The target is a phage tail protein from *Novosphingobium*, or possibly one domain of it. The site examined comprises several β-strands and their adjoining loops.

Target sequence: MAFAGASGKAIYVSQNSPLPVTSNACPAIPLSGTTSANLIAGPYTPIIGRSAILTLSGDWSGMVQLSRSTDGGGTRQPITLGGAPWALFSTNCCESVWDESDAAARLYLEITLTSGTLTYRLSQ

Starting nanobody (VHH): QVQLVESGGGLVQAGGSLRLSCAASGSIPGNNSRGWYRQAPGKQRELVAAITSYDIILYADSVKGRFTLSRDNAKNTVYLQMNSLKPEDTAVYYCNVFYFNSYWGQGTQVTVSS

Modelled complex:
């Protein structure tokens, strides 16, 4: 019995080359913090195929937009649904906001505050 | 690097109007927000108005209905039209570009006399 290795070539299992076993479900490192100033928090590296949960709390006014980049943050796009704003918040929340399918994607919270202190957490 | 130049400040009587301009030069980072903050003596700097990188405009409650933020992308300039000015609006006004870090102008004094 043979398994494809990292390069796609077959690898025979033996005493000196045991079957590789890896855990696929490493938790994403949460993106979290507290701010009283404008902030672009990120990058967040999502786990493919799991929902990202956004929690916003505190006494604050302003806007929080979840955005997505596939070029290392140089160009970010707001998350939309049917071309309308999505994951755009002016109040506290605890919501499932995105399922990512692209390993190159990184997520950002774009925070603009008119007043107060926001606590945020993006996690999976 | 980004360089920001404010203009349009000055002395005005209560009820009057001023228009502040903020021209940006140099490379502005990608999806940025632009805005105006102000700082009165002995107070912390506060947001007056901002336009987010997705064209959402936010105003402090104290200026809603009196101040209007706008921009001219061709000139890379944002404007703050300040109407119905009050003595409480007296402050140094700073323009801002925000992209992961804040970039600030040198400030322009606005003084509203009664």
């Amino acid at each position: 019995m043979a398994f494809a290795g990292a390069s796609g070539k077959a690898i025979y299992v033996s005493q000196n080359s045991p079957l590789p076993v890896t855990s696929n479900a490493c938790p994403a490192i949460p993106l979290s913090g507290t701010t009283s100033a404008n902030l672009i928090a990120g990058p967040y590296t999502p786990i493919i195929g799991r929902s990202a949960i956004l929690t916003l709390s505190g006494d604050w006014s302003g806007m929080v937009q979840l955005s997505r980049s596939t070029d290392g943050g140089g160009t970010r796009q707001p998350i939309t649904l049917g071309g309308a704003p999505w994951a755009l918040f002016s109040t506290n929340c605890c919501e499932s906001v995105w399922d990512e399918s692209d390993a190159a994607a990184r997520l950002y919270l774009e925070i603009t505050l008119t007043s107060g202190t926001l606590t945020y957490r993006l996690s999976q | 690097q980004v360089q920001l130049v404010e203009s349009g400040g000055g002395l005005v009587q209560a009820g009057g109007s001023l228009r502040l301009s903020c021209a940006a030069s140099g490379s502005i980072p990608g999806n940025n927000s632009r805005g105006w903050y102000r700082q009165a003596p002995g107070k912390q700097r506060e947001l007056v108005a901002a336009i987010t990188s997705y064209d959402i405009i936010l105003y402090a409650d104290s200026v809603k209905g009196r101040f209007t933020l706008s921009r001219d992308n061709a000139k890379n300039t944002v404007y703050l039209q300040m109407n119905s000015l009050k003595p409480e609006d007296t402050a140094v006004y700073y323009c801002n570009v925000f992209y992961f870090n804040s970039y600030w102008g040198q400030g322009t004094q606005v003084t509203v006399s009664s």

All structures were predicted, and changes in binding were judged from a computed interface score rather than by experiment. Each candidate was compared with the template, the best design up to that point. Substitutions are always in the binder, whose residues are numbered sequentially rather than by an antibody scheme. The starting nanobody could not be placed reliably on the target.

## Candidate 1

Tyr54 to Asp in CDR2, with Phe100 to Trp in CDR3, was computed to be unfavorable. One aromatic ring gave way to a negative charge and another was enlarged, but neither design had a dependable pose from which to infer a cause.

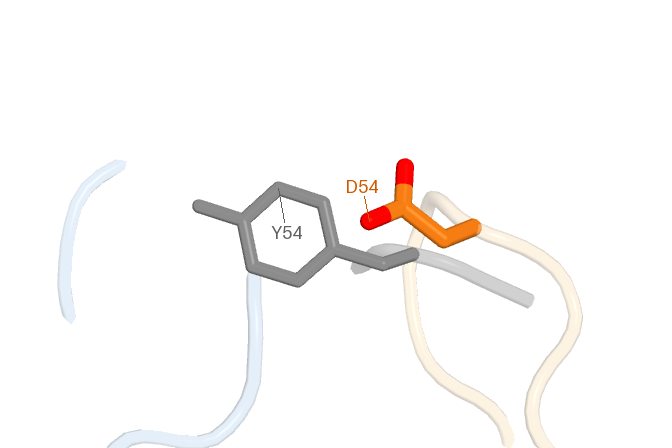
Tyr54 to Asp, with the old binder laid onto the new pose, the old side chain gray and the new one orange; target residues, blue in close-ups, are too distant to be drawn here. Here and below, any dashes link polar atoms that lie close in one sampled model; the discussion ignores those that don't recur across predictions.

## Candidate 2

Tyr54 to Val and Ile56 to Trp, both in CDR2, gave a predicted loss. Moving aromatic bulk along the loop left the binding position uncertain.

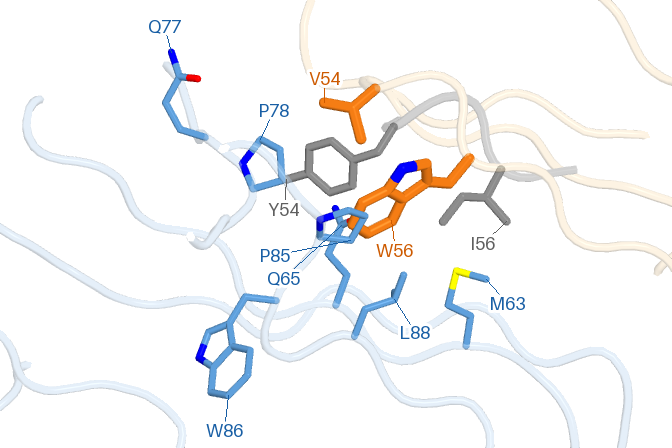
Tyr54 to Val and Ile56 to Trp, with target residues including Met63, Gln65, Pro78 and Leu88.

## Candidate 3

Phe98 to Leu with Tyr99 to Ile was disfavored by the calculation. With these CDR3 rings replaced by aliphatic groups, there was still no reliable complex to interpret, and the starting design remained the template.

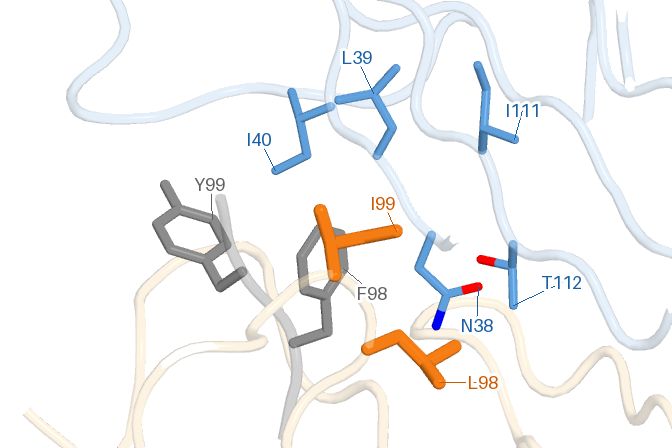
Phe98 to Leu and Tyr99 to Ile, the old binder laid onto the new pose, with target Asn38, Leu39, Ile40, Ile111 and Thr112.

## Candidate 4

With Asn32 to Ser in CDR1 and Tyr54 to Phe, the modelled interface improved greatly, and this candidate became the template. A defined pose emerged, with Phe54 nestled against target Gln65, Ser67, Arg76, Gln77, Pro78 and Glu110. Ser32 made no persistent contact.

Proline and the carbon portions of long polar side chains can accommodate a phenyl ring, and removing the tyrosine hydroxyl may have eased its burial. An indirect contribution from Ser32 could not be excluded.

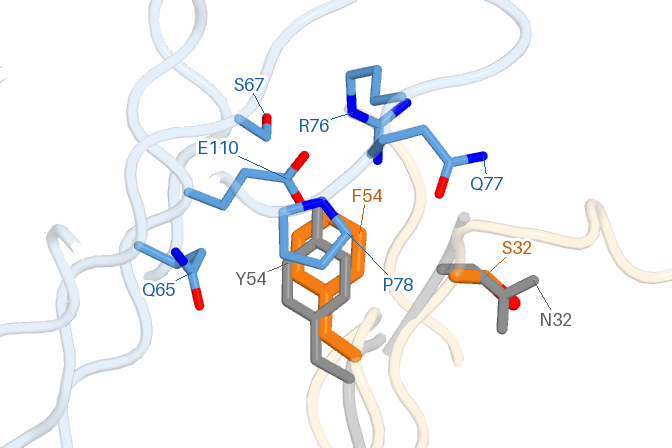
Tyr54 to Phe and Asn32 to Ser, with target Gln65, Ser67, Arg76, Gln77, Pro78 and Glu110.

## Candidate 5

Ile56 to Leu with Phe98 to Leu was inferior by the score. Leu56 kept target Leu88 and added Met63, while Leu98, like the phenylalanine, lay against target Asn38, Leu39 and Ile40. Binder Asn31, however, lost its hydrogen bonds and packing with target Arg76. That may have outweighed the additions, which included hydrogen bonds from binder Ser53 to target Arg76 and Glu110.

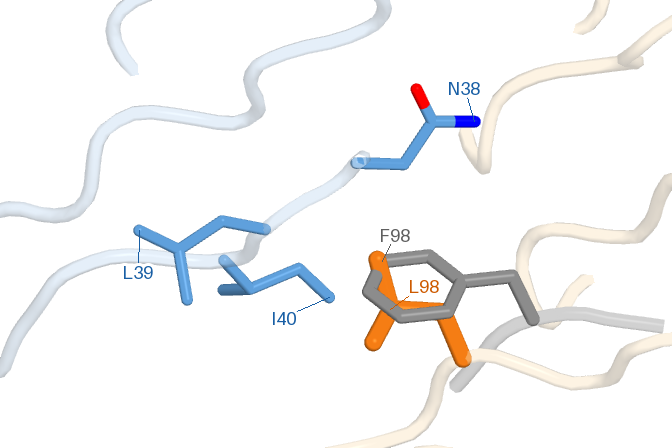
Phe98 to Leu, with target Asn38, Leu39 and Ile40.

## Candidate 6

The modelled interface deteriorated with Gly30 to Ser in CDR1 and Ile57 to Pro in CDR2. Neither original residue had a steady contact, and the replacements only grazed target Gly74 and Met63, respectively. Binder Thr52 left target Thr112, although neighboring residues gained some packing. Proline restricts the backbone and may have distorted CDR2.

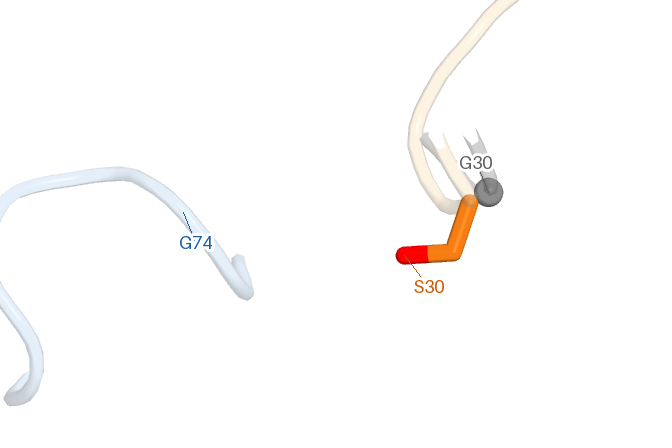
Gly30 to Ser, with target Gly74.

## Candidate 7

Tyr59 to Asp in CDR2, with Phe98 to Ile, produced a large predicted loss. Position 59 gave up a faint contact with target Thr114, and Ile98 retained target Asn38 and Leu39 but not Ile40. Binder Asn31 again separated from target Arg76, a plausible cost that new hydrogen bonds to target Asn38 and Leu113 apparently did not offset.

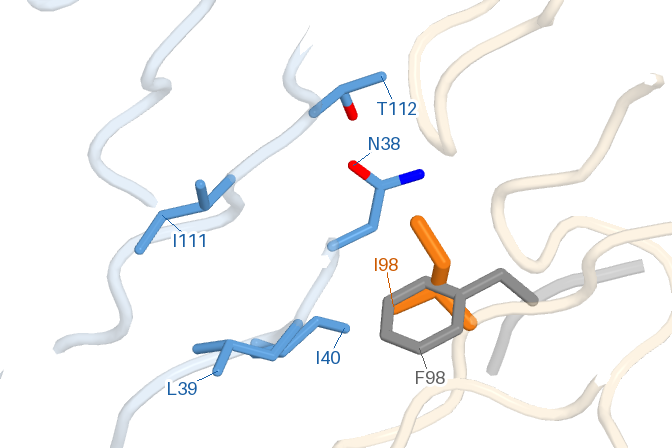
Phe98 to Ile, with target Asn38, Leu39, Ile40, Ile111 and Thr112.

## Candidate 8

Leu58 to Phe in CDR2, with Tyr99 to Phe, was strongly disfavored. Phe58 preserved the leucine's packing on target Gly62, Met63 and Thr112 and reached Thr114, but binder Thr52 lost Thr112, suggesting crowding by the ring. Position 99 stayed at the margin, touching the target only lightly before and after.

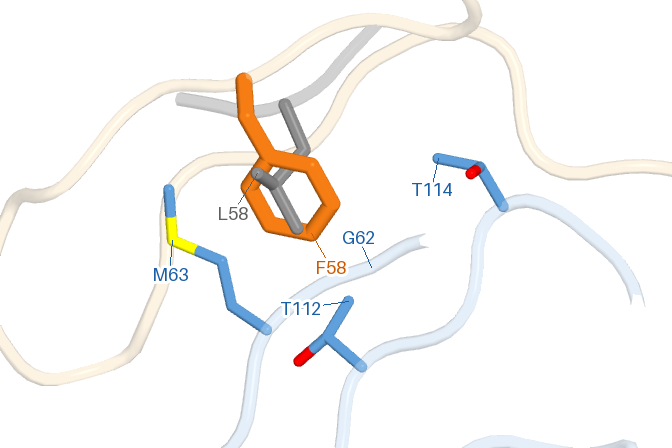
Leu58 to Phe, with target Gly62, Met63, Thr112 and Thr114.

## Candidate 9

Leu58 to Ser with Tyr99 to Phe was far inferior by the score. The pose became unreliable. Serine is probably too small and polar to cover target Gly62, Met63 and Thr112 as leucine did. Because Phe99 was shared with the preceding candidate, it could also have contributed to both results.

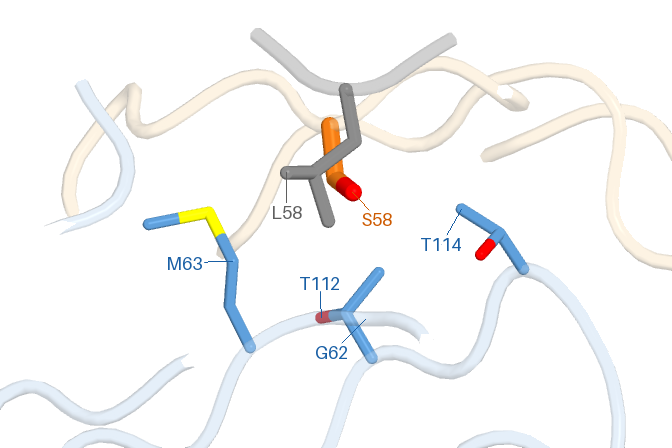
Leu58 to Ser, with target Gly62, Met63, Thr112 and Thr114.

## Candidate 10

Ile56 to Val with Tyr59 to Lys was computed to be highly unfavorable. The shorter Val56 rested on target Met63 instead of Leu88, and Lys59 lacked the tyrosine's light touch on target Thr114. Reduced hydrophobic coverage may have mattered, but these modest changes did not account well for the size of the effect.

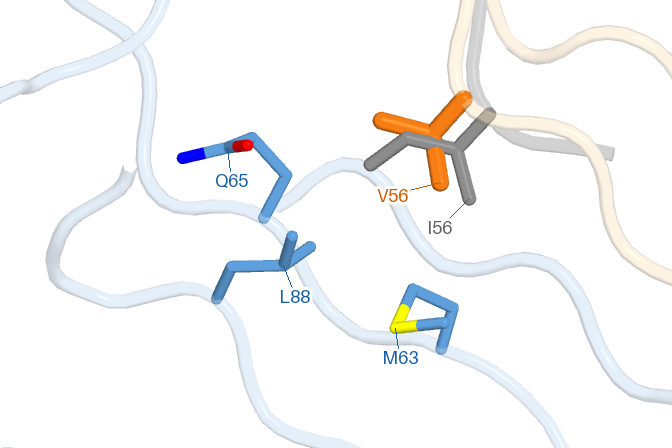
Ile56 to Val, with target Met63, Gln65 and Leu88.

## Candidate 11

With Phe54 to Ile and Tyr59 to His, the modelled interface deteriorated sharply. No dependable pose remained. Branched isoleucine probably could not reproduce the flat ring's fit between target Gln65, Pro78 and their neighbors, although the simultaneous loss of Tyr59 confounded this reading.

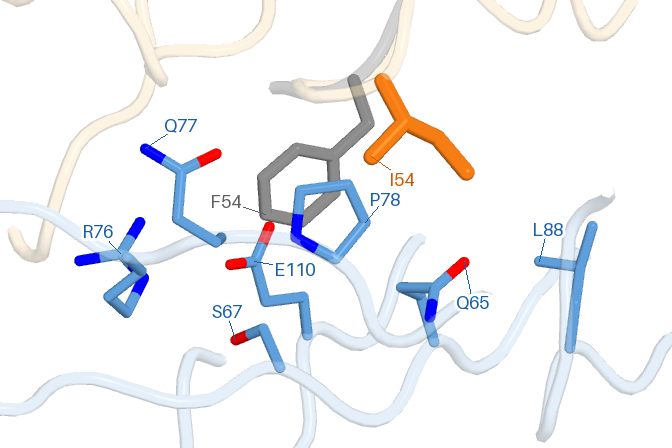
Phe54 to Ile, with target residues including Gln65, Arg76, Pro78 and Glu110.

## Candidate 12

A large predicted loss followed Phe54 to Trp with Tyr99 to Met. The binder's placement was again uncertain. Since Tyr99 had only brushed the target, the likelier explanation was that the indole was too large for the space Phe54 had filled.

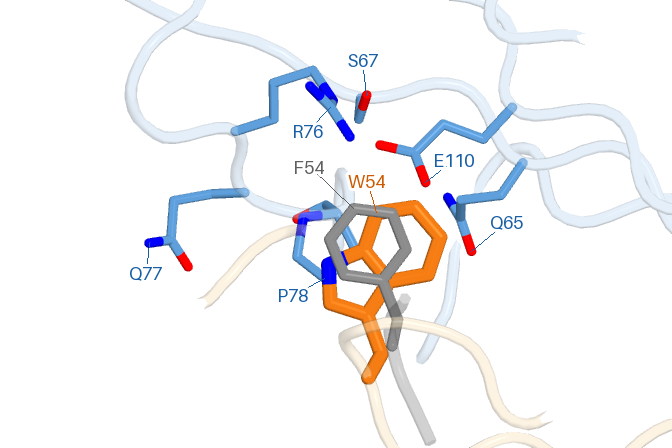
Phe54 to Trp, with target Gln65, Ser67, Arg76, Gln77, Pro78 and Glu110.

## Candidate 13

Thr52 to Ile in CDR2, with Phe100 to Asp, was disfavored by the calculation. Ile52 kept target Thr112 and added Met63. Asp100 formed a salt bridge with target Arg76, but the ring's packing on target Ile40 and Tyr108 disappeared. Binder Asn31 lost part of its hold on Arg76, and binder Ser53 its hydrogen bond to target Glu110. The ion pair and some extra CDR2 packing seemingly did not repay these costs.

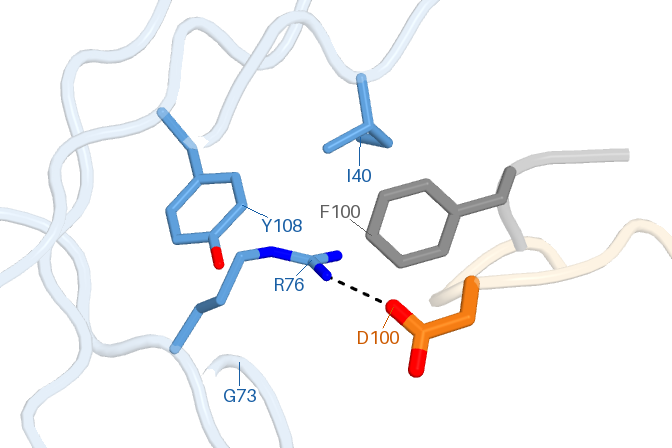
Phe100 to Asp, with target Ile40, Gly73, Arg76 and Tyr108.

## Candidate 14

Asn31 to Pro in CDR1, with Leu58 to Met, was markedly inferior by the score. The complex was no longer well defined. Proline has neither a backbone NH nor a side-chain amide, so it could not be expected to reproduce the hydrogen bonding of Asn31 with target Arg76. The more flexible methionine may also have fitted less well over target Met63 and Thr112.

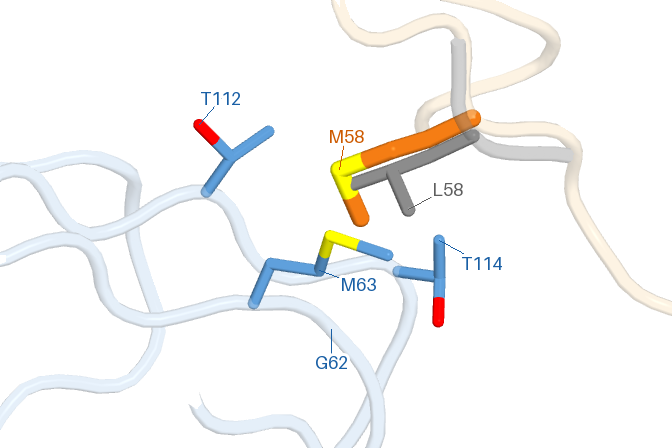
Leu58 to Met, with target Gly62, Met63, Thr112 and Thr114.

## Candidate 15

Ser33 to Ile in CDR1, with Phe98 to Leu, gave a large predicted gain, and both were carried into the new template. Whereas Ser33 had no steady contact, Ile33 lightly touched target Asn38, Ile40, Ile111 and Thr112. Leu98 kept target Asn38 and Leu39 but relinquished Ile40. Binder Ser53 and Tyr99 gained hydrogen bonds to target Arg76 and the Gly73 backbone, respectively, and binder Ile56 reached target Met63.

Leu98 had appeared in two disfavored candidates, so its effect seemed to depend on its partner. The smaller residue may have made room for Ile33 over this partly hydrophobic surface, with Asn31 remaining in place.

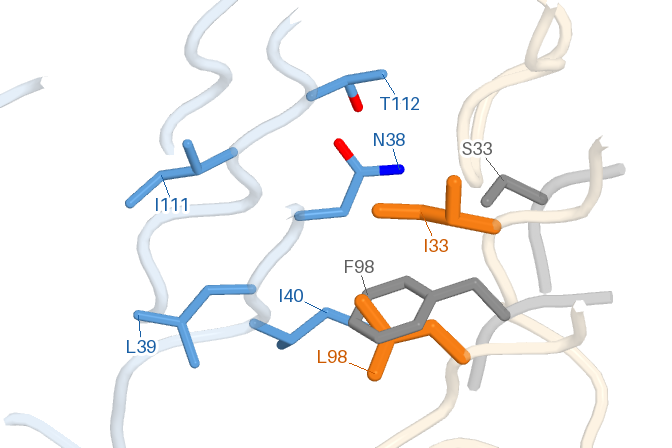
Ser33 to Ile and Phe98 to Leu, with target Asn38, Leu39, Ile40, Ile111 and Thr112.

## Candidate 16

Gly30 to Thr with Tyr99 to Asp was computed to be favorable, and both were retained. Thr30 skimmed target Gly74 and Thr75, where glycine had no steady contact. Asp99 exchanged the tyrosine's hydrogen bond to target Gly73 for a salt bridge with Arg76, and binder Phe100 gained packing on Gly73. The recently acquired contacts of binder Ser53 with Arg76 and Ile56 with Met63 were lost.

Unlike Asp100, Asp99 paired with the arginine while sparing Phe100 and the Asn31 contacts. This plausibly explained the improvement, though Thr30 may have shared in it.

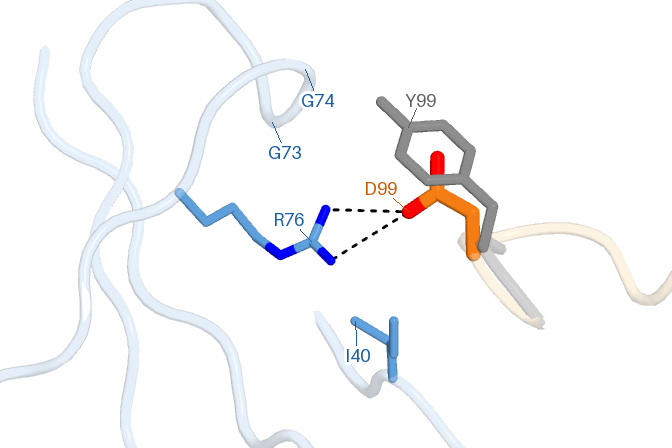
Tyr99 to Asp, with target Ile40, Gly73, Gly74 and Arg76.

## Overall design and target preferences

Candidate 16 was the best design, far superior to the start by the score and with a confidently predicted interface. It carried Gly30 to Thr, Asn32 to Ser, Ser33 to Ile, Tyr54 to Phe, Phe98 to Leu and Tyr99 to Asp.

Final sequence: QVQLVESGGGLVQAGGSLRLSCAASGSIPTNSIRGWYRQAPGKQRELVAAITSFDIILYADSVKGRFTLSRDNAKNTVYLQMNSLKPEDTAVYYCNVLDFNSYWGQGTQVTVSS

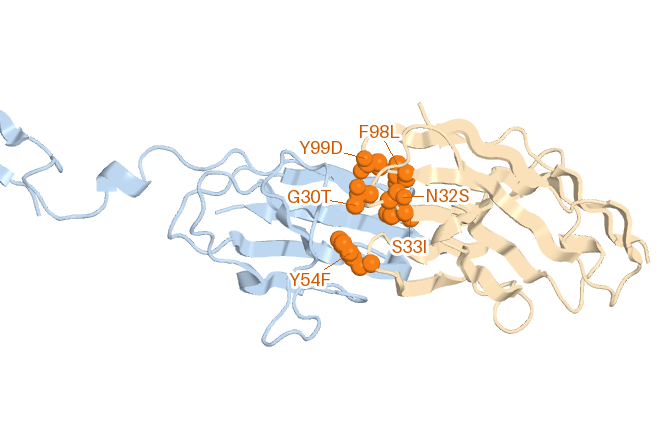
The final complex, with the target pale blue, the binder pale orange and side chains that differ from the start as orange spheres.

Substitutions were tested in pairs, so single-position preferences remain inferences. The predictions favor a binder that surrounds target Arg76, with Asn31 hydrogen bonding to it, Asp99 supplying the opposite charge, and phenyl rings at 54 and 100 alongside. Phe54 also sits against target Gln65 and Pro78, and Phe100 covers target Ile40 and Tyr108.

Medium-sized aliphatic residues suit the neighboring surface: Ile56 on target Leu88, Leu58 on Gly62, Met63 and Thr112, and Leu98, accompanied by Ile33, on Asn38 and Leu39. Binder Thr52 packs on target Thr112, and Ser53 donates a hydrogen bond to Glu110. From the framework, Tyr37 hydrogen bonds to target Asn38 and Leu47 rests on Thr114.

The calculations argue against resizing Phe54, replacing Leu58 or Tyr59, placing proline at 31 or 57, and adding a salt bridge at the expense of aromatic packing or the Asn31 hydrogen bonds.